# Editing a nanobody against ZnuC

The target is ZnuC from Actinomycetes, the ATP-binding protein of a zinc ABC transporter.

Target sequence: MTSSETPVLGLSGAAFGYDGNPVVSGVDLTVSRGEVVAVLGPNGSGKTTLVTGLLGLSEHLGGQVEILGTPLARLTDRTRLGYVPQRHTLGGGVRSTVSEVVATGLLASRPWWRPAGHTDRAAVERALDAVGLADRARFDVATLSGGQQRRVLIARALVAGPEVIVMDEPTAGVDRASQGVLAGVLQRLGRGGTTMLVVTHELAALRGVVDRIVEIDTGHVTFDGTPQAYADHQGEQARSVGRGAA

The binder is a nanobody with three binding loops, CDR1 to CDR3, numbered sequentially along its chain.

Starting sequence: QVQLVESVGGLVQPGDSLRLSCAASGPTFGIVTIAWFRQVPGKEREFVSHISYLGSTNYADSVEGRFTISRDSAKRTVYLQMNTLAPEDTAAYYCAALVLRGGYYYGFDEYNSWGQGTLVTVSS

The predicted pose of the binder on its target:
Amino acid sequence: MTSSETPVLGLSGAAFGYDGNPVVSGVDLTVSRGEVVAVLGPNGSGKTTLVTGLLGLSEHLGGQVEILGTPLARLTDRTRLGYVPQRHTLGGGVRSTVSEVVATGLLASRPWWRPAGHTDRAAVERALDAVGLADRARFDVATLSGGQQRRVLIARALVAGPEVIVMDEPTAGVDRASQGVLAGVLQRLGRGGTTMLVVTHELAALRGVVDRIVEIDTGHVTFDGTPQAYADHQGEQARSVGRGAA
Amino acid sequence: QVQLVESVGGLVQPGDSLRLSCAASGPTFGIVTIAWFRQVPGKEREFVSHISYLGSTNYADSVEGRFTISRDSAKRTVYLQMNTLAPEDTAAYYCAALVLRGGYYYGFDEYNSWGQGTLVTVSS
Repeated sequence: MTSSETPVLGLSGAAFGYDGNPVVSGVDLTVSRGEVVAVLGPNGSGKTTLVTGLLGLSEHLGGQVEILGTPLARLTDRTRLGYVPQRHTLGGGVRSTVSEVVATGLLASRPWWRPAGHTDRAAVERALDAVGLADRARFDVATLSGGQQRRVLIARALVAGPEVIVMDEPTAGVDRASQGVLAGVLQRLGRGGTTMLVVTHELAALRGVVDRIVEIDTGHVTFDGTPQAYADHQGEQARSVGRGAA
Repeated sequence: QVQLVESVGGLVQPGDSLRLSCAASGPTFGIVTIAWFRQVPGKEREFVSHISYLGSTNYADSVEGRFTISRDSAKRTVYLQMNTLAPEDTAAYYCAALVLRGGYYYGFDEYNSWGQGTLVTVSS
């Protein structure tokens, strides 16, 4: 159990949406340091809107949203949040090396005209090593597989040493062998104390990675507990709902 | 949004050198890379060179060895030194930036800030 420390991420009655219309509301969620939390929900449940709300990309419509006790609207160092998007355009119209993509994770708090120093370059190297891509640093990112590109995005999220990394469907669209490599990376990061919030519609690839499961349905939290408690919860639901077996 | 202004180009002879500058004003947080492109009328815009936040440079095959991109942080300016110019280098040259949007947007879709362009003519 976590101590009496301030949660890394704290949501109290939080609501997010668009044009003043909430898509997800009444969200109570705390994420402790070193915790790996899965946010489950079907497509359309509001889980993506929750992610974009935490990032400031959808409207914060109600409640409190804090990182280490600081409201997100007042956060001056945006590198305290790392983000791994589901969709990416690596290999699009802009040619970039792997190290150049990872370095962009440092830019939220740095003016472009300040020269990159040894510390910045070392941070990029460490992030690439953490995802097993140190030997690909100078490669054109477009030449990497989709699974490798996903690991580049994880390194980008890590590079600034964030307080928490938010991941949107990190295993979606990745072949089964690459999902195994990716799950291994996430497991090592979690064991190393990295705080992660992983939004997904399925858990199979993430078994053994997550410490806690939060389920969202129809814009509301419907479960929050350990993986064992979630398995027990599903077992009880299956018995109580009944199946059409005669 | 960052604003980019190219220096005045010019008319030069084959074999000459010319240096273009791209001055940046406005917000410079979130700039990933600054690049030069060129366009001959009736043809598609062609990549020439870029310089990244890390100081890494890249060049099109057609200009590698002859052109050099560099940055002067104090002047907020990126330079394109063009040596051994040939008539084939005649074009409108554009400075462009790839700028991250919203602080959390990490996509590399396309260059999203462009200068007006400047004409370089190498006489035949």

The site spans a helical face of the target around Glu100 and Leu107, flanked by loops bearing Val94, Trp112 and Trp113. Every structure and binding effect here is predicted, not measured. Each variant edits the template, the best binder so far.

## Phe108 to tryptophan

Would tryptophan in place of Phe108 hurt binding? No, the prediction shows no real effect. This CDR3 phenylalanine contacts target Thr89, Val101 and Thr104. Tryptophan keeps Val101 and trades the others for Leu90, apparently an even exchange. The template keeps phenylalanine.

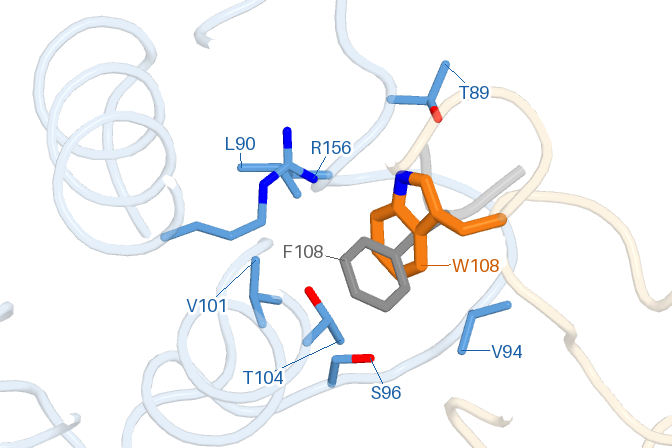
Tryptophan in place of Phe108 near target Leu90 and Val101, with the old side chain gray, the new orange and target residues blue. The close-ups each come from a single predicted structure, whose polar contacts are dashed; the text follows the consensus of the predictions, so the two can differ.

## Leu100 to glutamine, Gly107 to histidine

How do glutamine in place of Leu100 and histidine in place of Gly107 affect binding? Predicted favourability goes down. In CDR3, Leu100 rests against target Leu107, while Gly107 grazes target Thr89. The variant cannot be placed reliably, so lost hydrophobic contact and crowding are only possible causes. Neither edit stays.

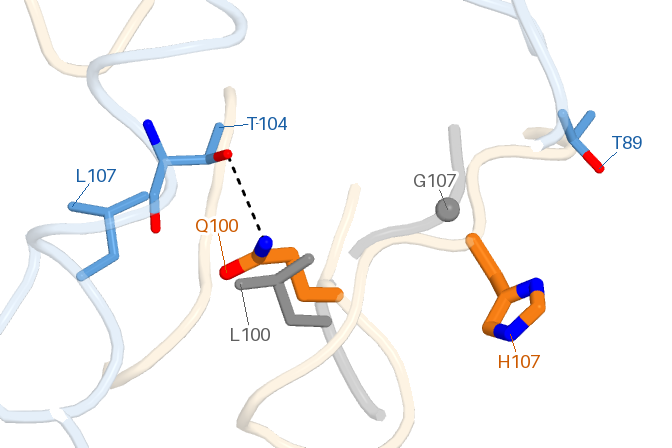
Gln100 and His107 with target Thr89, Thr104 and Leu107.

## Thr33 to lysine

Does binding survive lysine in place of Thr33 intact? Yes, and it is predicted to improve. This CDR1 threonine only brushes target Trp112. Lysine reaches target Val94, hydrogen-bonds to Ser96 and the Arg95 backbone, and forms a salt bridge with Glu100. Its length and positive tip appear well matched to this acidic spot. Lys33 joins the template.

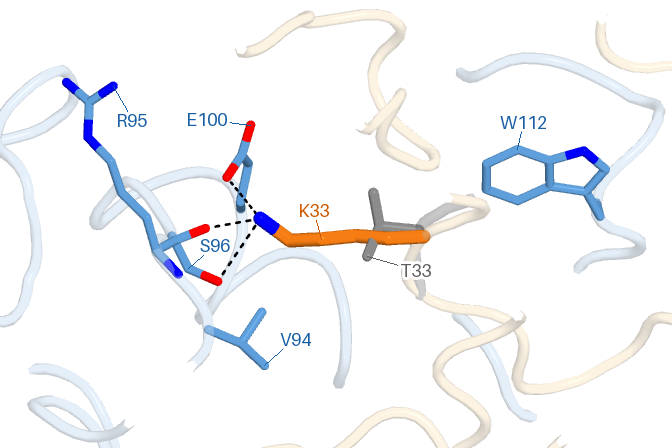
Lys33 with target Val94, Arg95, Ser96 and Glu100.

## Thr28 to valine

Does valine in place of Thr28 impair binding? No, modelled binding is left intact. Both residues lie against target Trp113 and hydrogen-bond to Trp112 backbone to backbone, which needs no hydroxyl. Valine also touches target Pro111, without evident benefit. CDR1 keeps threonine.

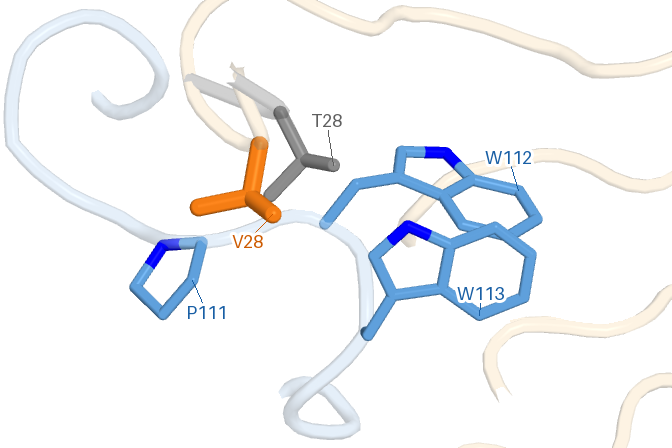
Val28 with target Pro111, Trp112 and Trp113.

## Tyr111 to aspartate

Does aspartate in place of Tyr111 make a stronger binder, a weaker one, or no change? A weaker one, as computed. The CDR3 tyrosine covers target Val94, whereas short, charged aspartate makes no lasting contact. Binder Phe37 and Phe47 now meet Val94 but apparently cannot compensate. Tyrosine stays.

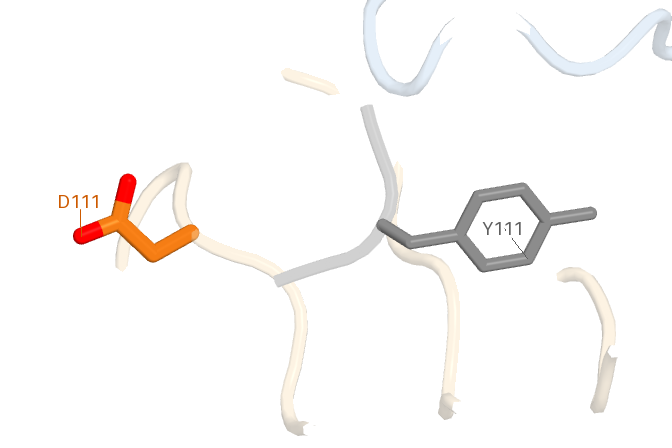
Asp111, with the old binder overlaid on the new pose and no target residue close enough to draw.

## Leu98 to methionine

With methionine in place of Leu98, is binding tightened or loosened? Loosened, the model suggests. This CDR3 leucine also leans on target Val94, and methionine fails to hold that contact. Both are hydrophobic, so leucine's branched shape probably matters. It is retained.

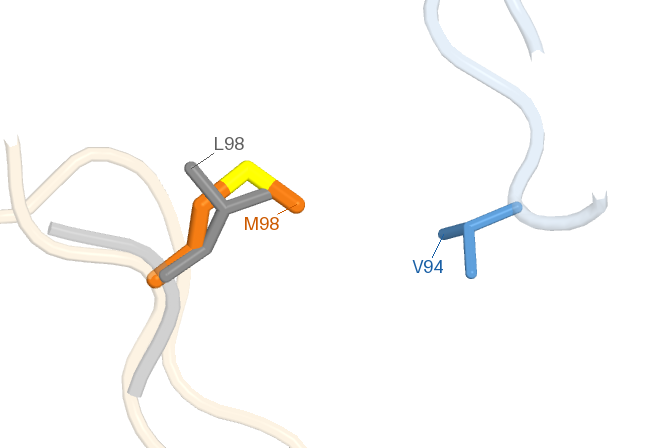
Met98 with target Val94.

## Leu100 to alanine, Tyr106 to glycine

Would alanine in place of Leu100 and glycine in place of Tyr106 hurt binding? Yes, they are predicted to hurt badly. Leu100 now only skims target Thr104 and Leu107, while Tyr106 sits against Leu57 and Tyr83. No dependable complex emerges. Shrinking both plausibly removes packing and leaves CDR3 floppier. The template stands.

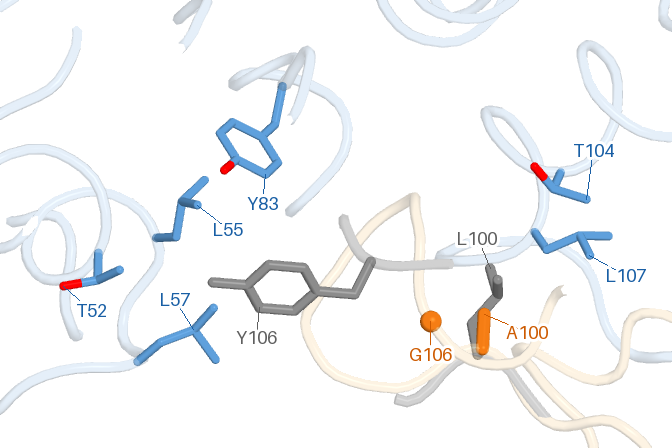
Ala100 and Gly106, overlaid on the template's pose, with target Leu57, Tyr83 and Leu107.

## Ile51 and Tyr53 to leucine

How does leucine in place of both Ile51 and Tyr53 affect binding? Computed favourability rises sharply. Position 51 in CDR2 touches target Trp112 before and after. Tyr53 spreads over target Leu107, Arg110, Trp112 and Ala116 and hydrogen-bonds to Asp120; leucine contacts just Ala103 and Trp112.

Meanwhile, binder His50 gains a hydrogen bond to target Glu100, and binder Thr28 switches its bond from Trp112 to Trp113. CDR2 may seat better with a smaller residue, though neither edit can be credited alone. Both enter the template.

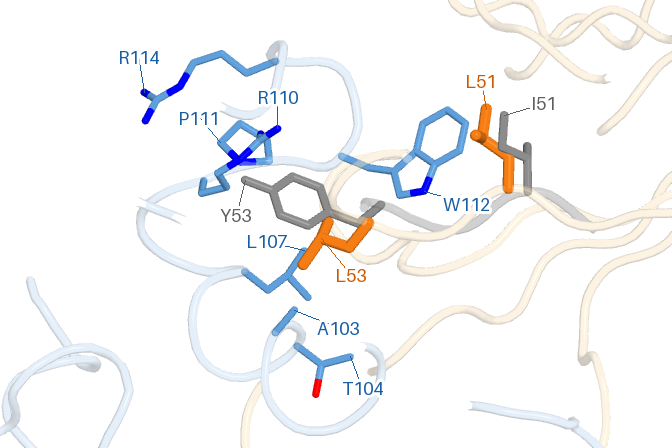
Leu51 and Leu53 with target Ala103, Leu107 and Trp112.

## Thr28 to serine, Leu54 to lysine

Does binding survive serine in place of Thr28 and lysine in place of Leu54 intact? No, it is predicted to weaken greatly. Thr28 hydrogen-bonds to target Trp113, and CDR2's Leu54 nestles among target Ala103, Arg110, Ala116 and Asp120, its backbone bonded to Arg121. The variant's position is uncertain, but lysine near arginines is a likelier culprit than the modest serine edit. Both are dropped.

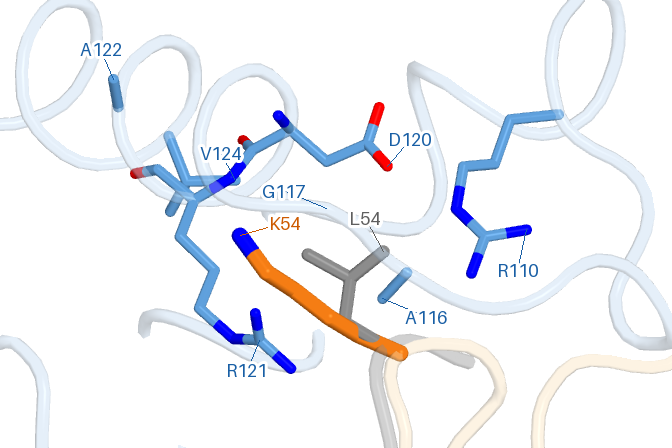
Lys54, overlaid on the template's pose, with target Arg110, Asp120 and Arg121.

## Ser52 to aspartate, Leu53 to phenylalanine

Do aspartate in place of Ser52 and phenylalanine in place of Leu53 impair binding? Yes, according to the prediction. Like serine, aspartate sits against target Glu100, but it brings a like charge. Phenylalanine adds target Thr104, Leu107 and Arg110 to leucine's contacts. Repulsion may outweigh that packing, or the ring may fit poorly. Neither is kept.

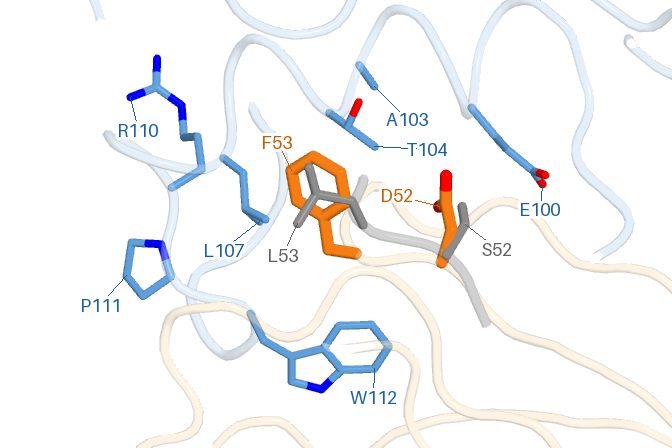
Asp52 and Phe53 with target Glu100, Leu107 and Trp112.

## Tyr104 to valine, Tyr106 to lysine

Do valine in place of Tyr104 and lysine in place of Tyr106 make a stronger binder, a weaker one, or no change? A much weaker one, as modelled. Valine keeps target Tyr83 and gains Leu57, but loses Leu55 and Arg78. Lysine still bonds to target Thr89 through its backbone but gives up Pro85. This patch seems to prefer broad rings, and CDR3 retains both.

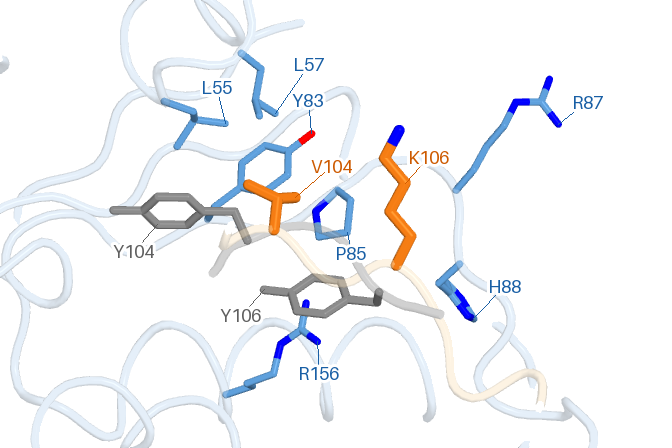
Val104 and Lys106 with target Leu55, Tyr83 and Pro85.

## Leu53 to tyrosine, Leu54 to arginine

With tyrosine in place of Leu53 and arginine in place of Leu54, is binding tightened or loosened? Greatly loosened, by the look of the prediction. The leucines cover target Ala103, Trp112 and Ala116, and the variant finds no convincing fit. Earlier templates accommodate Tyr53, so suspicion again falls on positive charge at 54, without proof. The leucines remain.

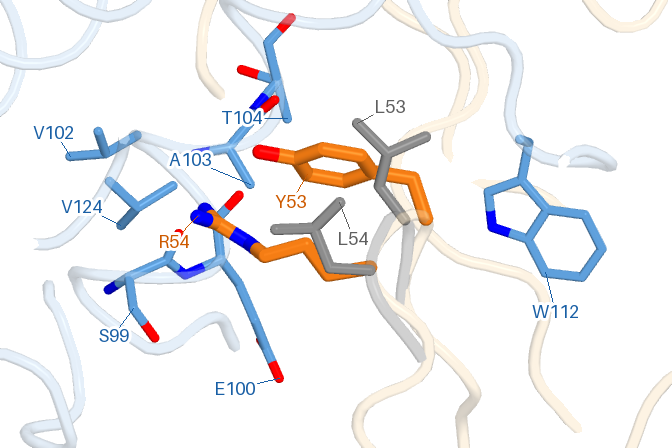
Tyr53 and Arg54, overlaid on the template's pose, with target Ala103 and Trp112.

## Ile31 to asparagine, Val32 to arginine

Would asparagine in place of Ile31 and arginine in place of Val32 hurt binding? Yes, severely, the model predicts. In CDR1, Ile31 touches target Trp112, and Val32 meets Thr104 and Leu107. The new arrangement is unresolved, but polar replacements probably suit this largely greasy surface poorly. The template is unchanged.

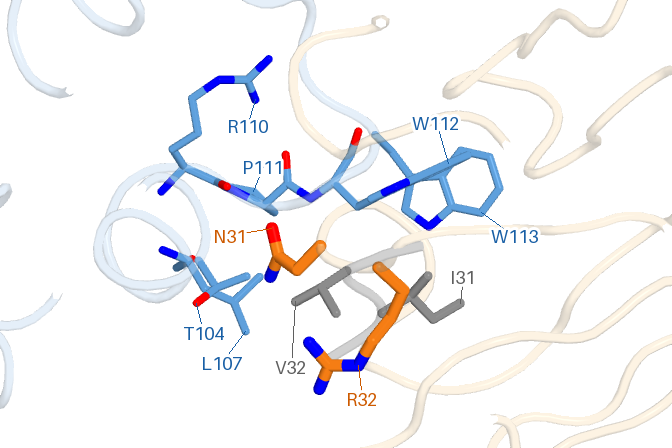
Asn31 and Arg32, overlaid on the template's pose, with target Thr104, Leu107 and Trp112.

## Ile34 to methionine, Phe108 to histidine

How do methionine in place of Ile34 and histidine in place of Phe108 affect binding? Predicted favourability falls steeply. Methionine preserves CDR1's contacts with target Trp112 and Trp113. Phe108 here engages target Thr89, Leu90, Val94, Ser96 and Val101, whereas histidine merely grazes Thr89, making the more polar ring the likelier cause. Neither edit stays.

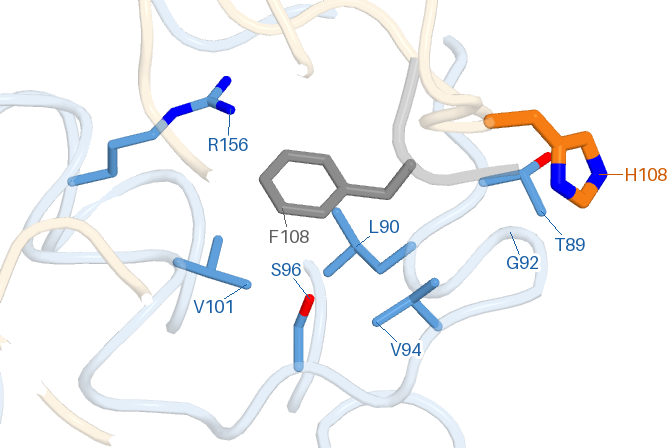
His108 with target Thr89, Leu90 and Val101.

## Asn58 to arginine, Phe108 to leucine

Does binding survive arginine in place of Asn58 and leucine in place of Phe108 intact? Yes, and modelled binding improves. CDR2's Asn58 scarcely reaches target Arg95, and arginine puts a like charge beside it, which explains no gain. Leu108 keeps target Leu90 and trades phenylalanine's other contacts for Thr104 and Arg156, while binder Tyr104 shifts onto target Leu107 and Ala108. This repacking may be responsible, but the edits are not tested apart. Both join the template.

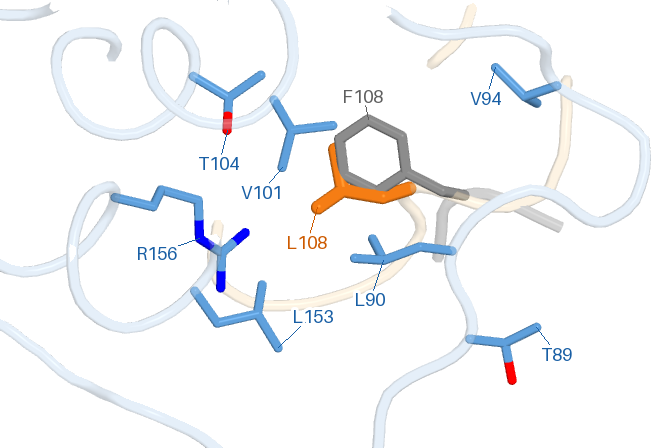
Leu108 with target Leu90, Thr104 and Arg156.

## Leu53 to valine, Tyr105 to leucine

Do valine in place of Leu53 and leucine in place of Tyr105 impair binding? Yes, the computed loss is large. Valine keeps target Leu107 and Trp112 and adds Ala103, though binder His50 loses its bond to target Glu100. In CDR3, Tyr105 lies against target Leu55 and Tyr83, its backbone bonded to Arg156; leucine only packs against Arg156. Either disturbance could matter, and neither edit is kept.

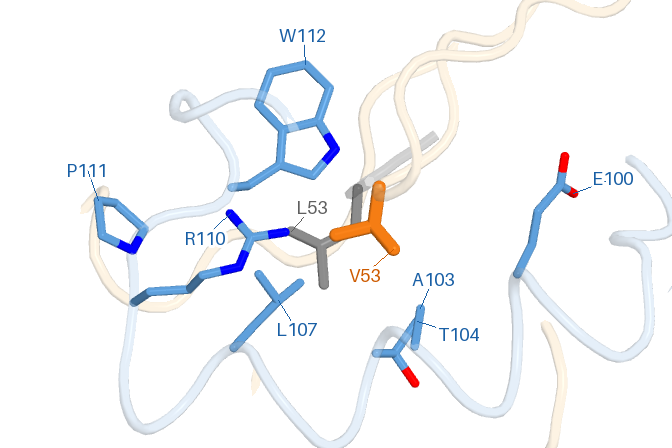
Val53 with target Ala103, Leu107 and Trp112.

## Tyr111 to asparagine

Does asparagine in place of Tyr111 make a stronger binder, a weaker one, or no change? A far weaker one is predicted. Asparagine loses tyrosine's contact with target Val94, and binder Leu98 loses it too. Since neutral asparagine suffers as well as aspartate, the missing ring probably matters more than charge. Tyrosine stays.

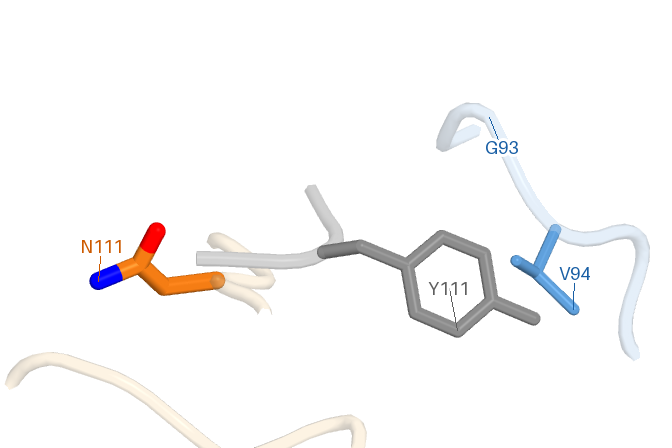
Asn111 with target Gly93 and Val94.

## What this target wants

The best design carries Lys33, Leu51, Leu53, Arg58 and Leu108. It is predicted to bind far better than the start, with a confidently modelled interface.

Final sequence: QVQLVESVGGLVQPGDSLRLSCAASGPTFGIVKIAWFRQVPGKEREFVSHLSLLGSTRYADSVEGRFTISRDSAKRTVYLQMNTLAPEDTAAYYCAALVLRGGYYYGLDEYNSWGQGTLVTVSS

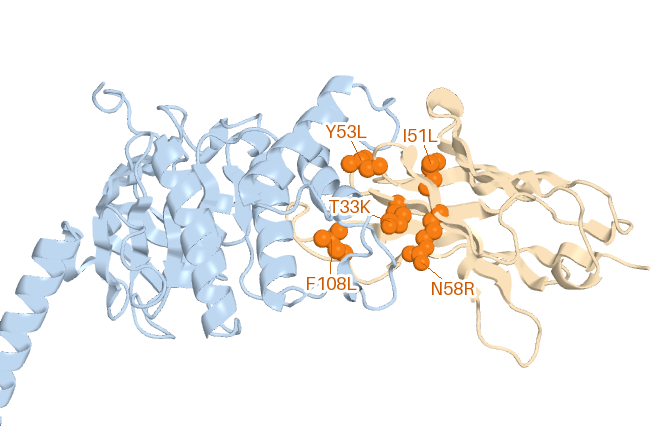
The final complex, target pale blue and binder pale orange, with side chains that differ from the start as orange spheres.

The predictions favor lysine at binder position 33 to meet target Glu100, with neutral Ser52 nearby. They favor Leu98 and Tyr111 over target Val94. These preferences at 33, 98 and 111 rest on single edits, the clearest evidence here.

Mostly paired edits suggest hydrophobic side chains at binder positions 31, 32, 51, 53, 54 and 100, facing the target surface around Ala103, Leu107 and Trp112. They also favor tyrosines at 104 to 106, and leucine or a large hydrophobic ring at 108, beside target Leu90.

The predictions discourage small polar residues at 111 and methionine at 98. More tentatively, they argue against an acid at 52, positive charge at 32 or 54, histidine at 108, and stripping the rings from CDR3.